# Stepwise changes to a nanobody designed against a Peptidase M23 domain-containing protein

Target, a bacterial Peptidase M23 domain-containing protein (possibly a single domain of it): MGKNILQSPTGQGVRVDNMGDGHYGAQRNRNGHTYPHKGVDFLCKPGQSVVSPISGTITRLARPYSKGPYSGCVIENKKIKIKMFYVDVPPQAAGKAVFRGEHIGIAQDISLKYGREMKPHIHMQVERVDPELLLQEGL

Starting nanobody, numbered sequentially along the chain: QVQLQESGGGLVQPGGSLRLSCAASGSISNVKAMGWYRQPPGKQREWVATILSNGQINYADSVKGRFAISRDNAKNTVYLQMNDLKPEDTAVYYCNAFTRYGTSWGQGTQVTVSS

The two are predicted to dock like this:
């Protein structure tokens, strides 16, 4: 019996709304083009605390778009690398160590970009994982 | 740097009310959000409520409808009005300020709801 590897960044469930299913692998449709969701969309309330899913280092800030106010970060250790979007993380956090569950920033409101049918959420994506970590969880 | 001073905690019976205050001082011009968090006995600190610099307010589901956050800009003070208090609201309550440079925390104030 393994332990949970990741802590939810918001403590809320996965987004499901009229704009889409936030589960990993859920079908996305854009102008007739189908592709799978590469992360998980966790529901959030704008301004709420967002916490680190892992202990590690915030290695850089990240942006989901080339322009605009939305941001995020990459957090990693030797075993796993996580990218998150729609969280406001101070630029000075880059390079700093964080513990699993530590407050790292506040949730942004992505519904302001896509409309009220899309519930605010944090996108979280696993970029890299050591397969031996998954053996410890007893998949 | 932002300094935060909490007050207003105490002992109250279930169904009662308390009002917490958080006075902010220092480099307050860069504050993007102020809010309240709590740490129940034996649990991790959890978010309660936030007021953003643009005036937007959000609450955790467990307190929505019972708690109200507000701000007095002239005093640089944020309040948490807690009504219909329940034993599960027992916690150390922390004020928080989020800035472009990081997060500042108050010292915490104990709220105990006992039957």

All structures and binding changes were predicted by computer, and none was measured in the laboratory.

## Round 1

According to the prediction, the variant with alanine in place of Gly102 bound far worse than the parent sequence. This CDR3 glycine had only grazed target Pro90, yet adding a methyl group left no reliable model of the complex. So slight a contact did not explain the loss, and the change was discarded.

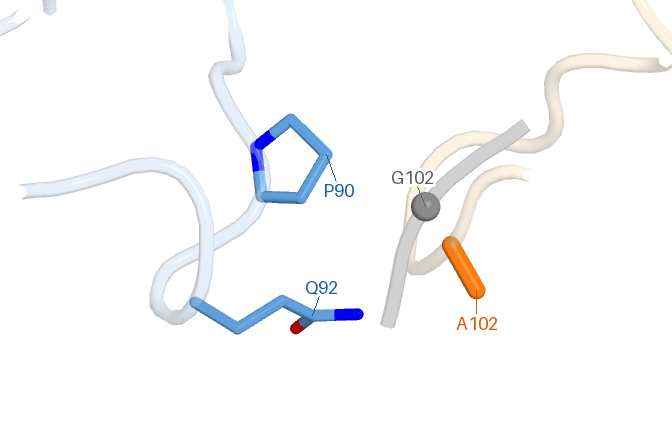
Alanine in place of Gly102 near target Pro90 and Gln92, with the old residue gray, the new one orange and the target's residues blue. Each close-up shows one of several predicted models, with close polar atoms joined by dashes; some don't hold up in repeat predictions, and the text doesn't count them.

## Round 2

Glutamate in place of Tyr59, with tyrosine in place of Phe98, severely compromised predicted affinity. In CDR2, Tyr59 had hydrogen-bonded through its backbone to target Lys45, while in CDR3, Phe98 had rested against target Asp88, Pro90, Gly105 and Ile106. The variant could not be placed with confidence, so the fate of these contacts was unknown. Neither change was kept.

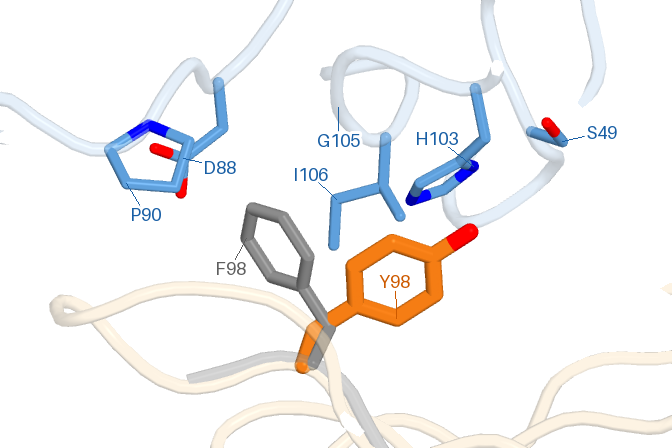
Tyrosine in place of Phe98, overlaid on the parent pose, with target Asp88, Pro90, His103, Gly105 and Ile106.

## Round 3

Aspartate in place of Asn58, with phenylalanine in place of Tyr101, appeared to impair modelled binding greatly, and both were dropped. Asn58 (CDR2) had lain against target Lys45 and hydrogen-bonded to the backbone of Pro46, whereas Tyr101 (CDR3) had only brushed target Pro90 and Gln92. No dependable pose emerged. Aspartate cannot donate a side-chain hydrogen bond to a backbone carbonyl, which may have mattered, but the two changes were not separated.

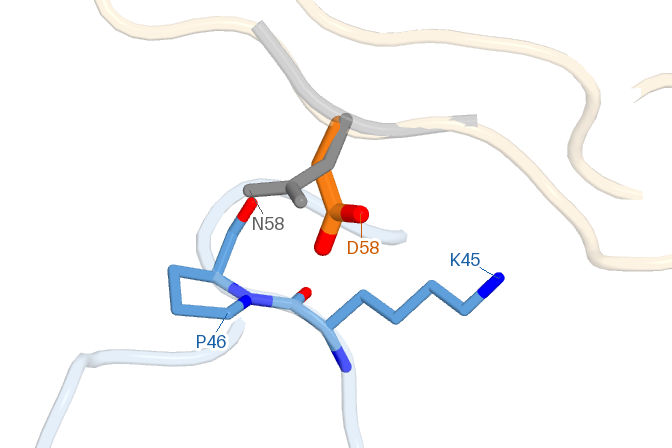
Aspartate in place of Asn58, overlaid on the parent pose, with target Lys45 and Pro46.

## Round 4

Taken on its own, methionine in place of Phe98 strongly disfavored predicted binding and was rejected. The model no longer settled on a credible complex. A flexible chain may have been a poor substitute for the flat ring that had covered target Pro90, Gly105 and Ile106.

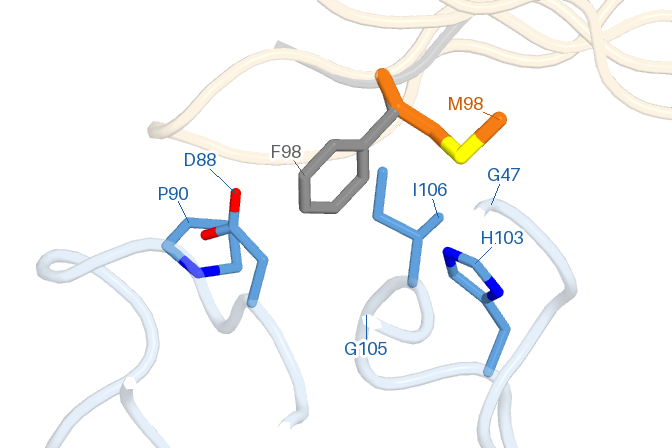
Methionine in place of Phe98, overlaid on the parent pose, with target Asp88, Pro90, Gly105 and Ile106.

## Round 5

The variant with tyrosine in place of Leu52 and isoleucine in place of Gln56 was predicted to bind far worse than the parent sequence. Both CDR2 residues had made only glancing contacts, Leu52 with target Pro46, Gly47 and Ile106, and Gln56 with target Pro46 and Asp109. The variant had no trustworthy pose. The larger tyrosine may have crowded this edge, although isoleucine could also have been responsible, and both were discarded.

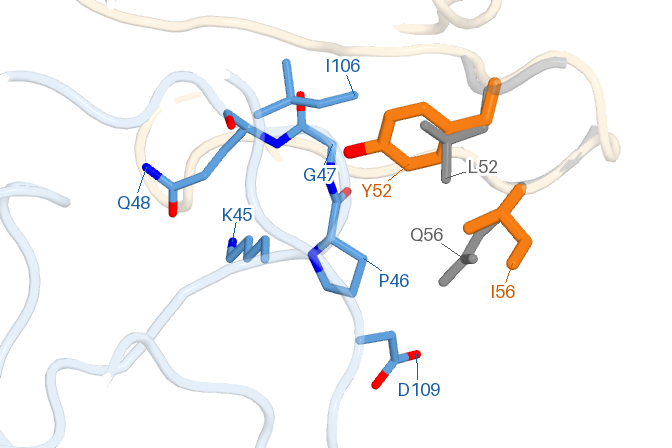
Tyrosine in place of Leu52 and isoleucine in place of Gln56, overlaid on the parent pose, with target Pro46, Gly47, Ile106 and Asp109.

## Round 6

Leucine in place of Arg100, with threonine in place of Tyr101, sharply reduced expected affinity. The original CDR3 residues had skimmed the target's Pro90 to Gln92 segment, and the variant's position on the target was uncertain. Such light contacts offered no clear explanation. The parent sequence was retained.

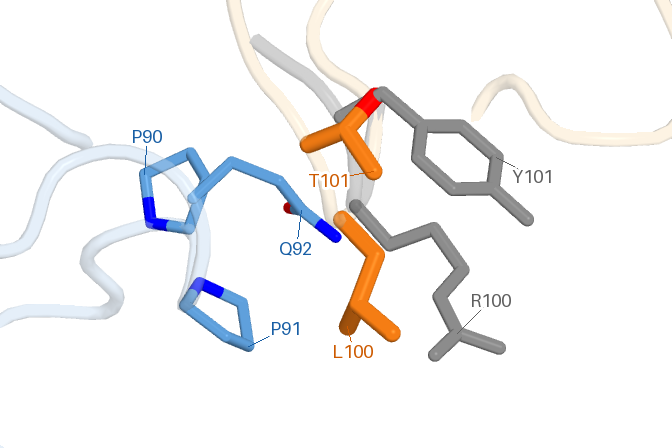
Leucine in place of Arg100 and threonine in place of Tyr101, overlaid on the parent pose, with target Pro90, Pro91 and Gln92.

## Round 7

Methionine in place of Gly102 appeared to weaken computed binding severely and was not kept. A long hydrophobic side chain could in principle have extended the faint contact with target Pro90, but, as with alanine, no reliable complex resulted.

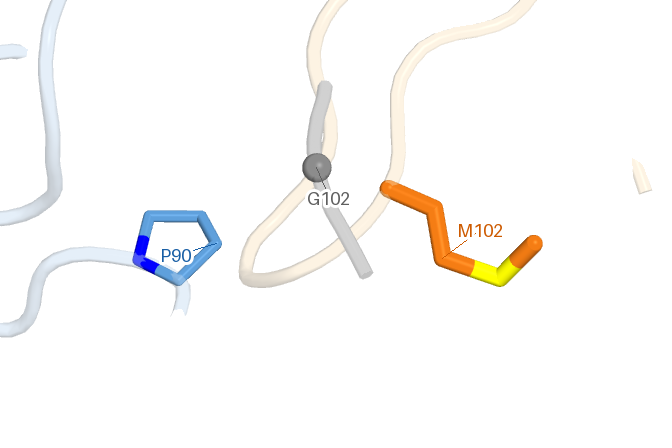
Methionine in place of Gly102, with target Pro90.

## Round 8

Tested alone, tyrosine in place of Phe98 heavily disfavored predicted binding and was rejected. The variant lacked a convincing pose, so this change was sufficient for a loss like that of round 2. The added hydroxyl may have fitted poorly where the phenyl ring had met target Asp88, Pro90, Gly105 and Ile106.

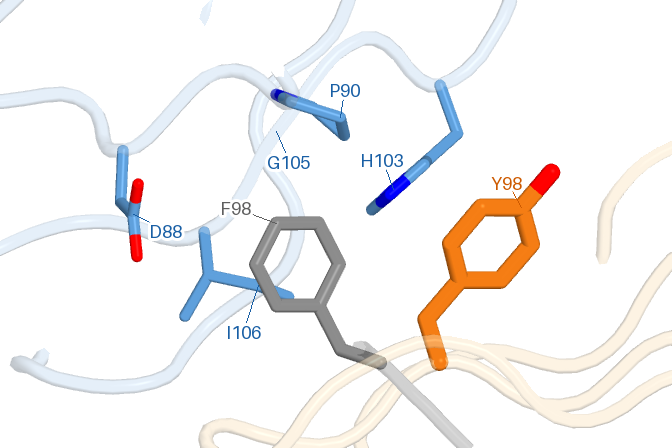
Tyrosine in place of Phe98, with target Asp88, Pro90, His103, Gly105 and Ile106.

## Round 9

According to the prediction, the variant with aspartate in place of Gly102 bound far worse than the parent sequence and could not be placed reliably. A carboxylate has little to gain from the nonpolar ring of target Pro90, but charge could not explain the similar results with alanine and methionine. Glycine was retained.

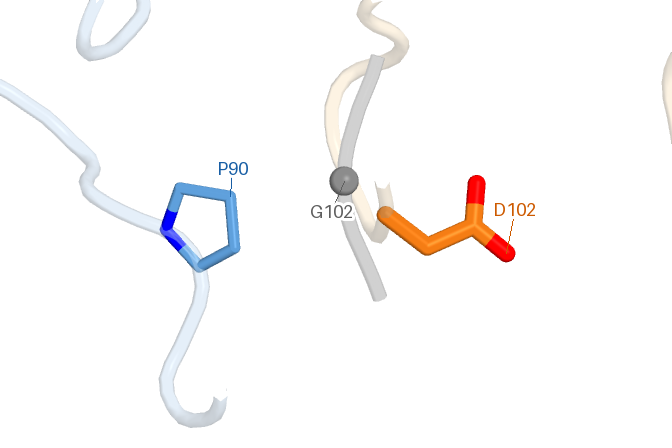
Aspartate in place of Gly102, with target Pro90.

## Round 10

Serine in place of Arg100, with arginine in place of Thr103, greatly compromised modelled affinity. Binder Arg100 had been in marginal contact with target Pro90 to Gln92, while binder Thr103, also in CDR3, had leaned on target His103. No credible pose remained. Replacing compact threonine with a long, charged residue may have disturbed that packing, although its effect was not isolated. Both changes were dropped.

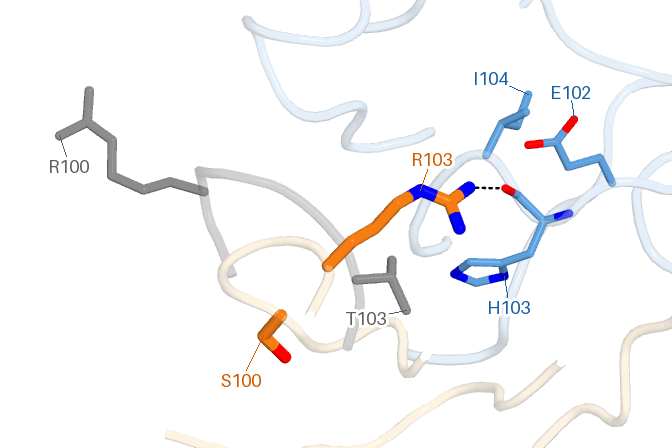
Serine in place of Arg100 and arginine in place of Thr103, with target Glu102, His103 and Ile104.

## Round 11

Tryptophan in place of Phe98 appeared to improve predicted binding. The indole kept the packing against target Asp88, Pro90, Gly105 and Ile106, reached His103, and formed a hydrogen bond to Asp88. Binder Gln56 also came to rest against target Pro46. Tryptophan probably suited the site because it combines a flat surface with a ring NH donor, which phenylalanine lacks. This variant became the parent sequence.

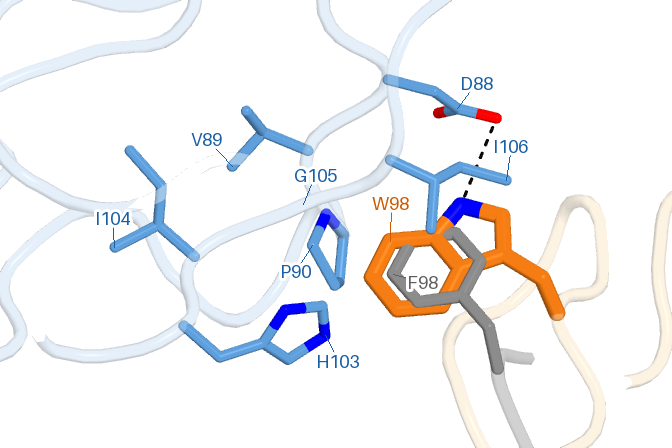
Tryptophan in place of Phe98, with target Asp88, Pro90, His103, Gly105 and Ile106.

## Round 12

Taken together, tyrosine in place of Trp98 and threonine in place of Tyr101 strongly disfavored computed binding. Tyr98 hydrogen-bonded to target His103 and still met Gly105 and Ile106, but lost the bond to Asp88 and the packing against Asp88, Pro90 and His103. Thr101, like the tyrosine before it, only grazed target Pro91 and Gln92. The contacts pointed to position 98 as the likelier cause, without proving it. The Trp98 parent was retained.

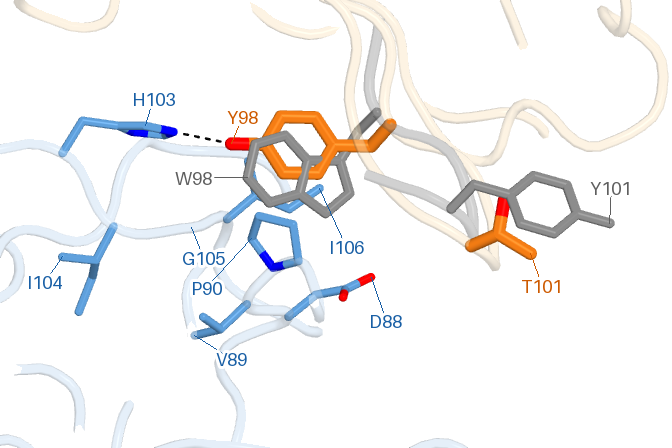
Tyrosine in place of Trp98 and threonine in place of Tyr101, with target Asp88, Pro90, His103, Gly105 and Ile106.

## Round 13

The variant with threonine in place of Gln56 and histidine in place of Trp98 was predicted to bind better than the parent sequence. Thr56 gave up the contact with target Pro46 and made no other lasting one. The smaller His98 ring lost target His103 and Gly105 but kept the hydrogen bond to Asp88 and the packing against Asp88, Pro90 and Ile106. In the framework, binder Gln44 gained a hydrogen bond to the backbone of target Arg100.

Like indole, imidazole offers a ring NH, which may have mattered more than ring size. The gain could not be assigned to either change, and both were carried forward.

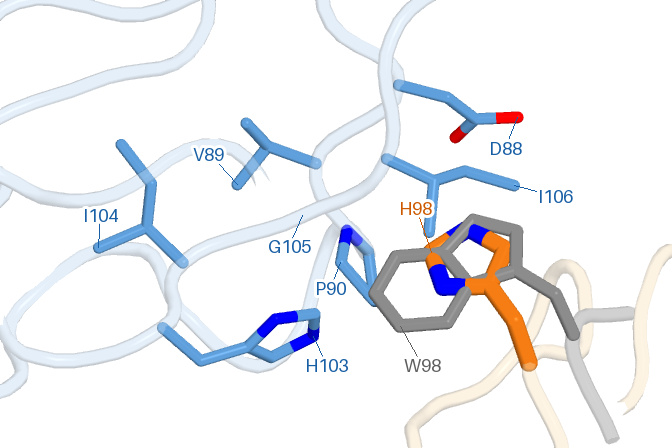
Histidine in place of Trp98, with target Asp88, Pro90, His103, Gly105 and Ile106.

## Round 14

Tryptophan in place of Leu52 severely compromised expected affinity and was discarded. In the parent sequence, Leu52 now sat against target Pro46, whereas the variant yielded no dependable complex. Together with round 5, this suggested little room for a bulky aromatic residue here.

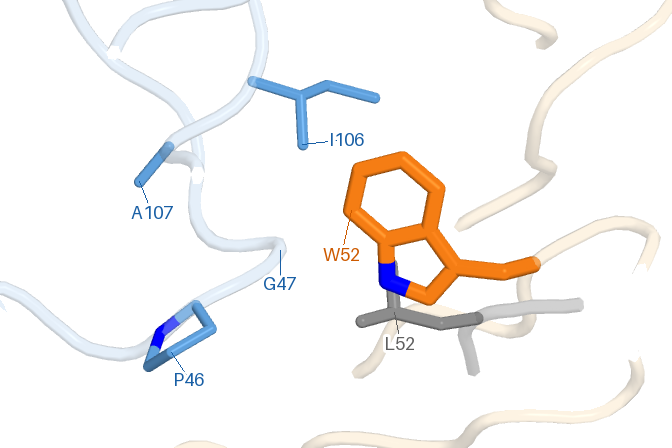
Tryptophan in place of Leu52, with target Pro46, Gly47, Ile106 and Ala107.

## Round 15

Tyrosine in place of Gly102 appeared to improve modelled binding, and the variant became the parent sequence. Glycine had only brushed target Pro90 and Gln92, whereas tyrosine packed against Gln92, in a helical segment. The broad ring probably supplied a surface that suited the glutamine side chain. Alanine, methionine and aspartate had been tested before positions 56 and 98 changed, so the contrast could have reflected the background as well as the ring.

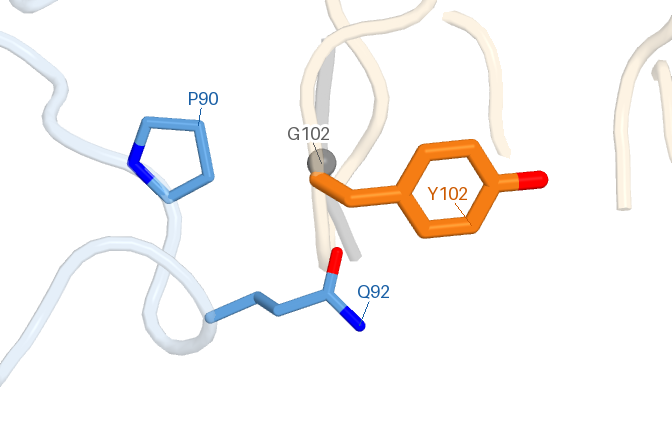
Tyrosine in place of Gly102, with target Pro90 and Gln92.

## Round 16

In combination, valine in place of Asn58 and tyrosine in place of His98 disfavored predicted binding. Val58 packed against target Lys45 and Gly47 but lost the hydrogen bond to the Pro46 backbone. Tyr98 kept the histidine's packing and added target Gly105, but its hydrogen bond to Asp88 now went to the backbone. Two framework contacts also disappeared, binder Trp47 with target Lys45 and binder Trp105 with target His103. The extra local packing apparently did not offset these losses, and neither change was kept.

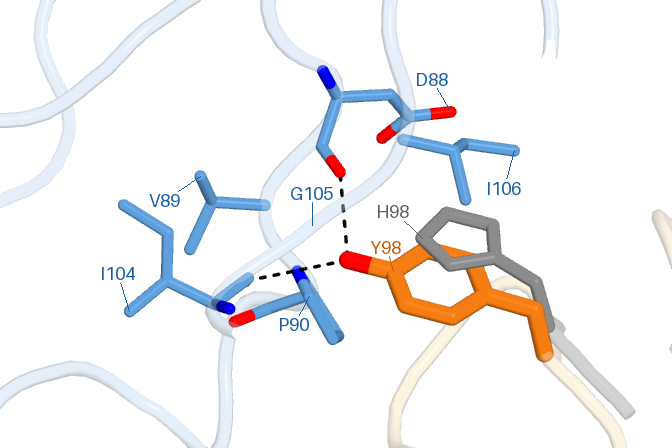
Tyrosine in place of His98, with target Asp88, Pro90, Gly105 and Ile106.

## Final design and the target's preferences

The best design came from round 15 and differed from the start at Thr56, His98 and Tyr102. It was predicted to bind far better than the starting nanobody, with a confidently modelled interface.

Final sequence: QVQLQESGGGLVQPGGSLRLSCAASGSISNVKAMGWYRQPPGKQREWVATILSNGTINYADSVKGRFAISRDNAKNTVYLQMNDLKPEDTAVYYCNAHTRYYTSWGQGTQVTVSS

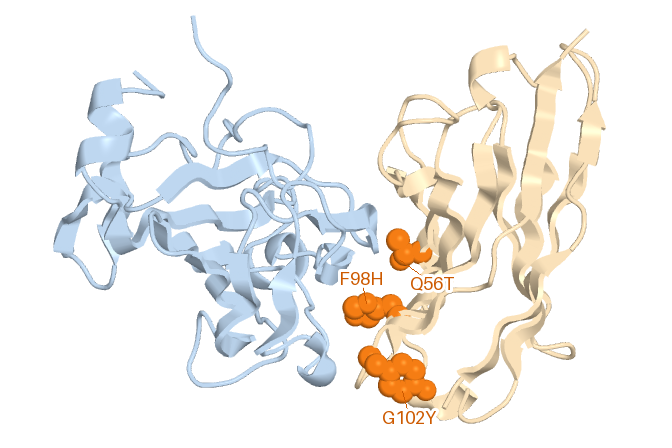
The final complex, with the target pale blue, the binder pale orange and the side chains that differ from the start as orange spheres.

The predictions favored a ring with an NH donor at binder position 98, histidine or tryptophan, packed against target Pro90 and Ile106 and hydrogen-bonded to Asp88. That aspartate also formed a salt bridge with binder Lys32. Nearby, they favored tyrosine at binder position 102 against target Gln92, which also shared a backbone hydrogen bond with binder Tyr101.

A second patch, target Lys45 to Ser49, held binder Asp61 by a salt bridge, Thr50, Asn58 and Tyr59 by hydrogen bonds involving backbone atoms, and Trp47 and Tyr37 by packing. Binder Tyr37 and Trp105 also met target His103, while binder Gln44 reached target Arg100 and Gly101. These acidic, polar and aromatic residues were part of the favored design, although none was varied alone.

The predictions disfavored methionine or tyrosine at binder position 98, bulky aromatic residues at 52, and, in the starting background, alanine, methionine or aspartate at 102. Replacements of binder Asn58, Tyr59, Arg100, Tyr101 and Thr103 fared poorly only as parts of pairs, so the predictions favored retaining these residues more tentatively.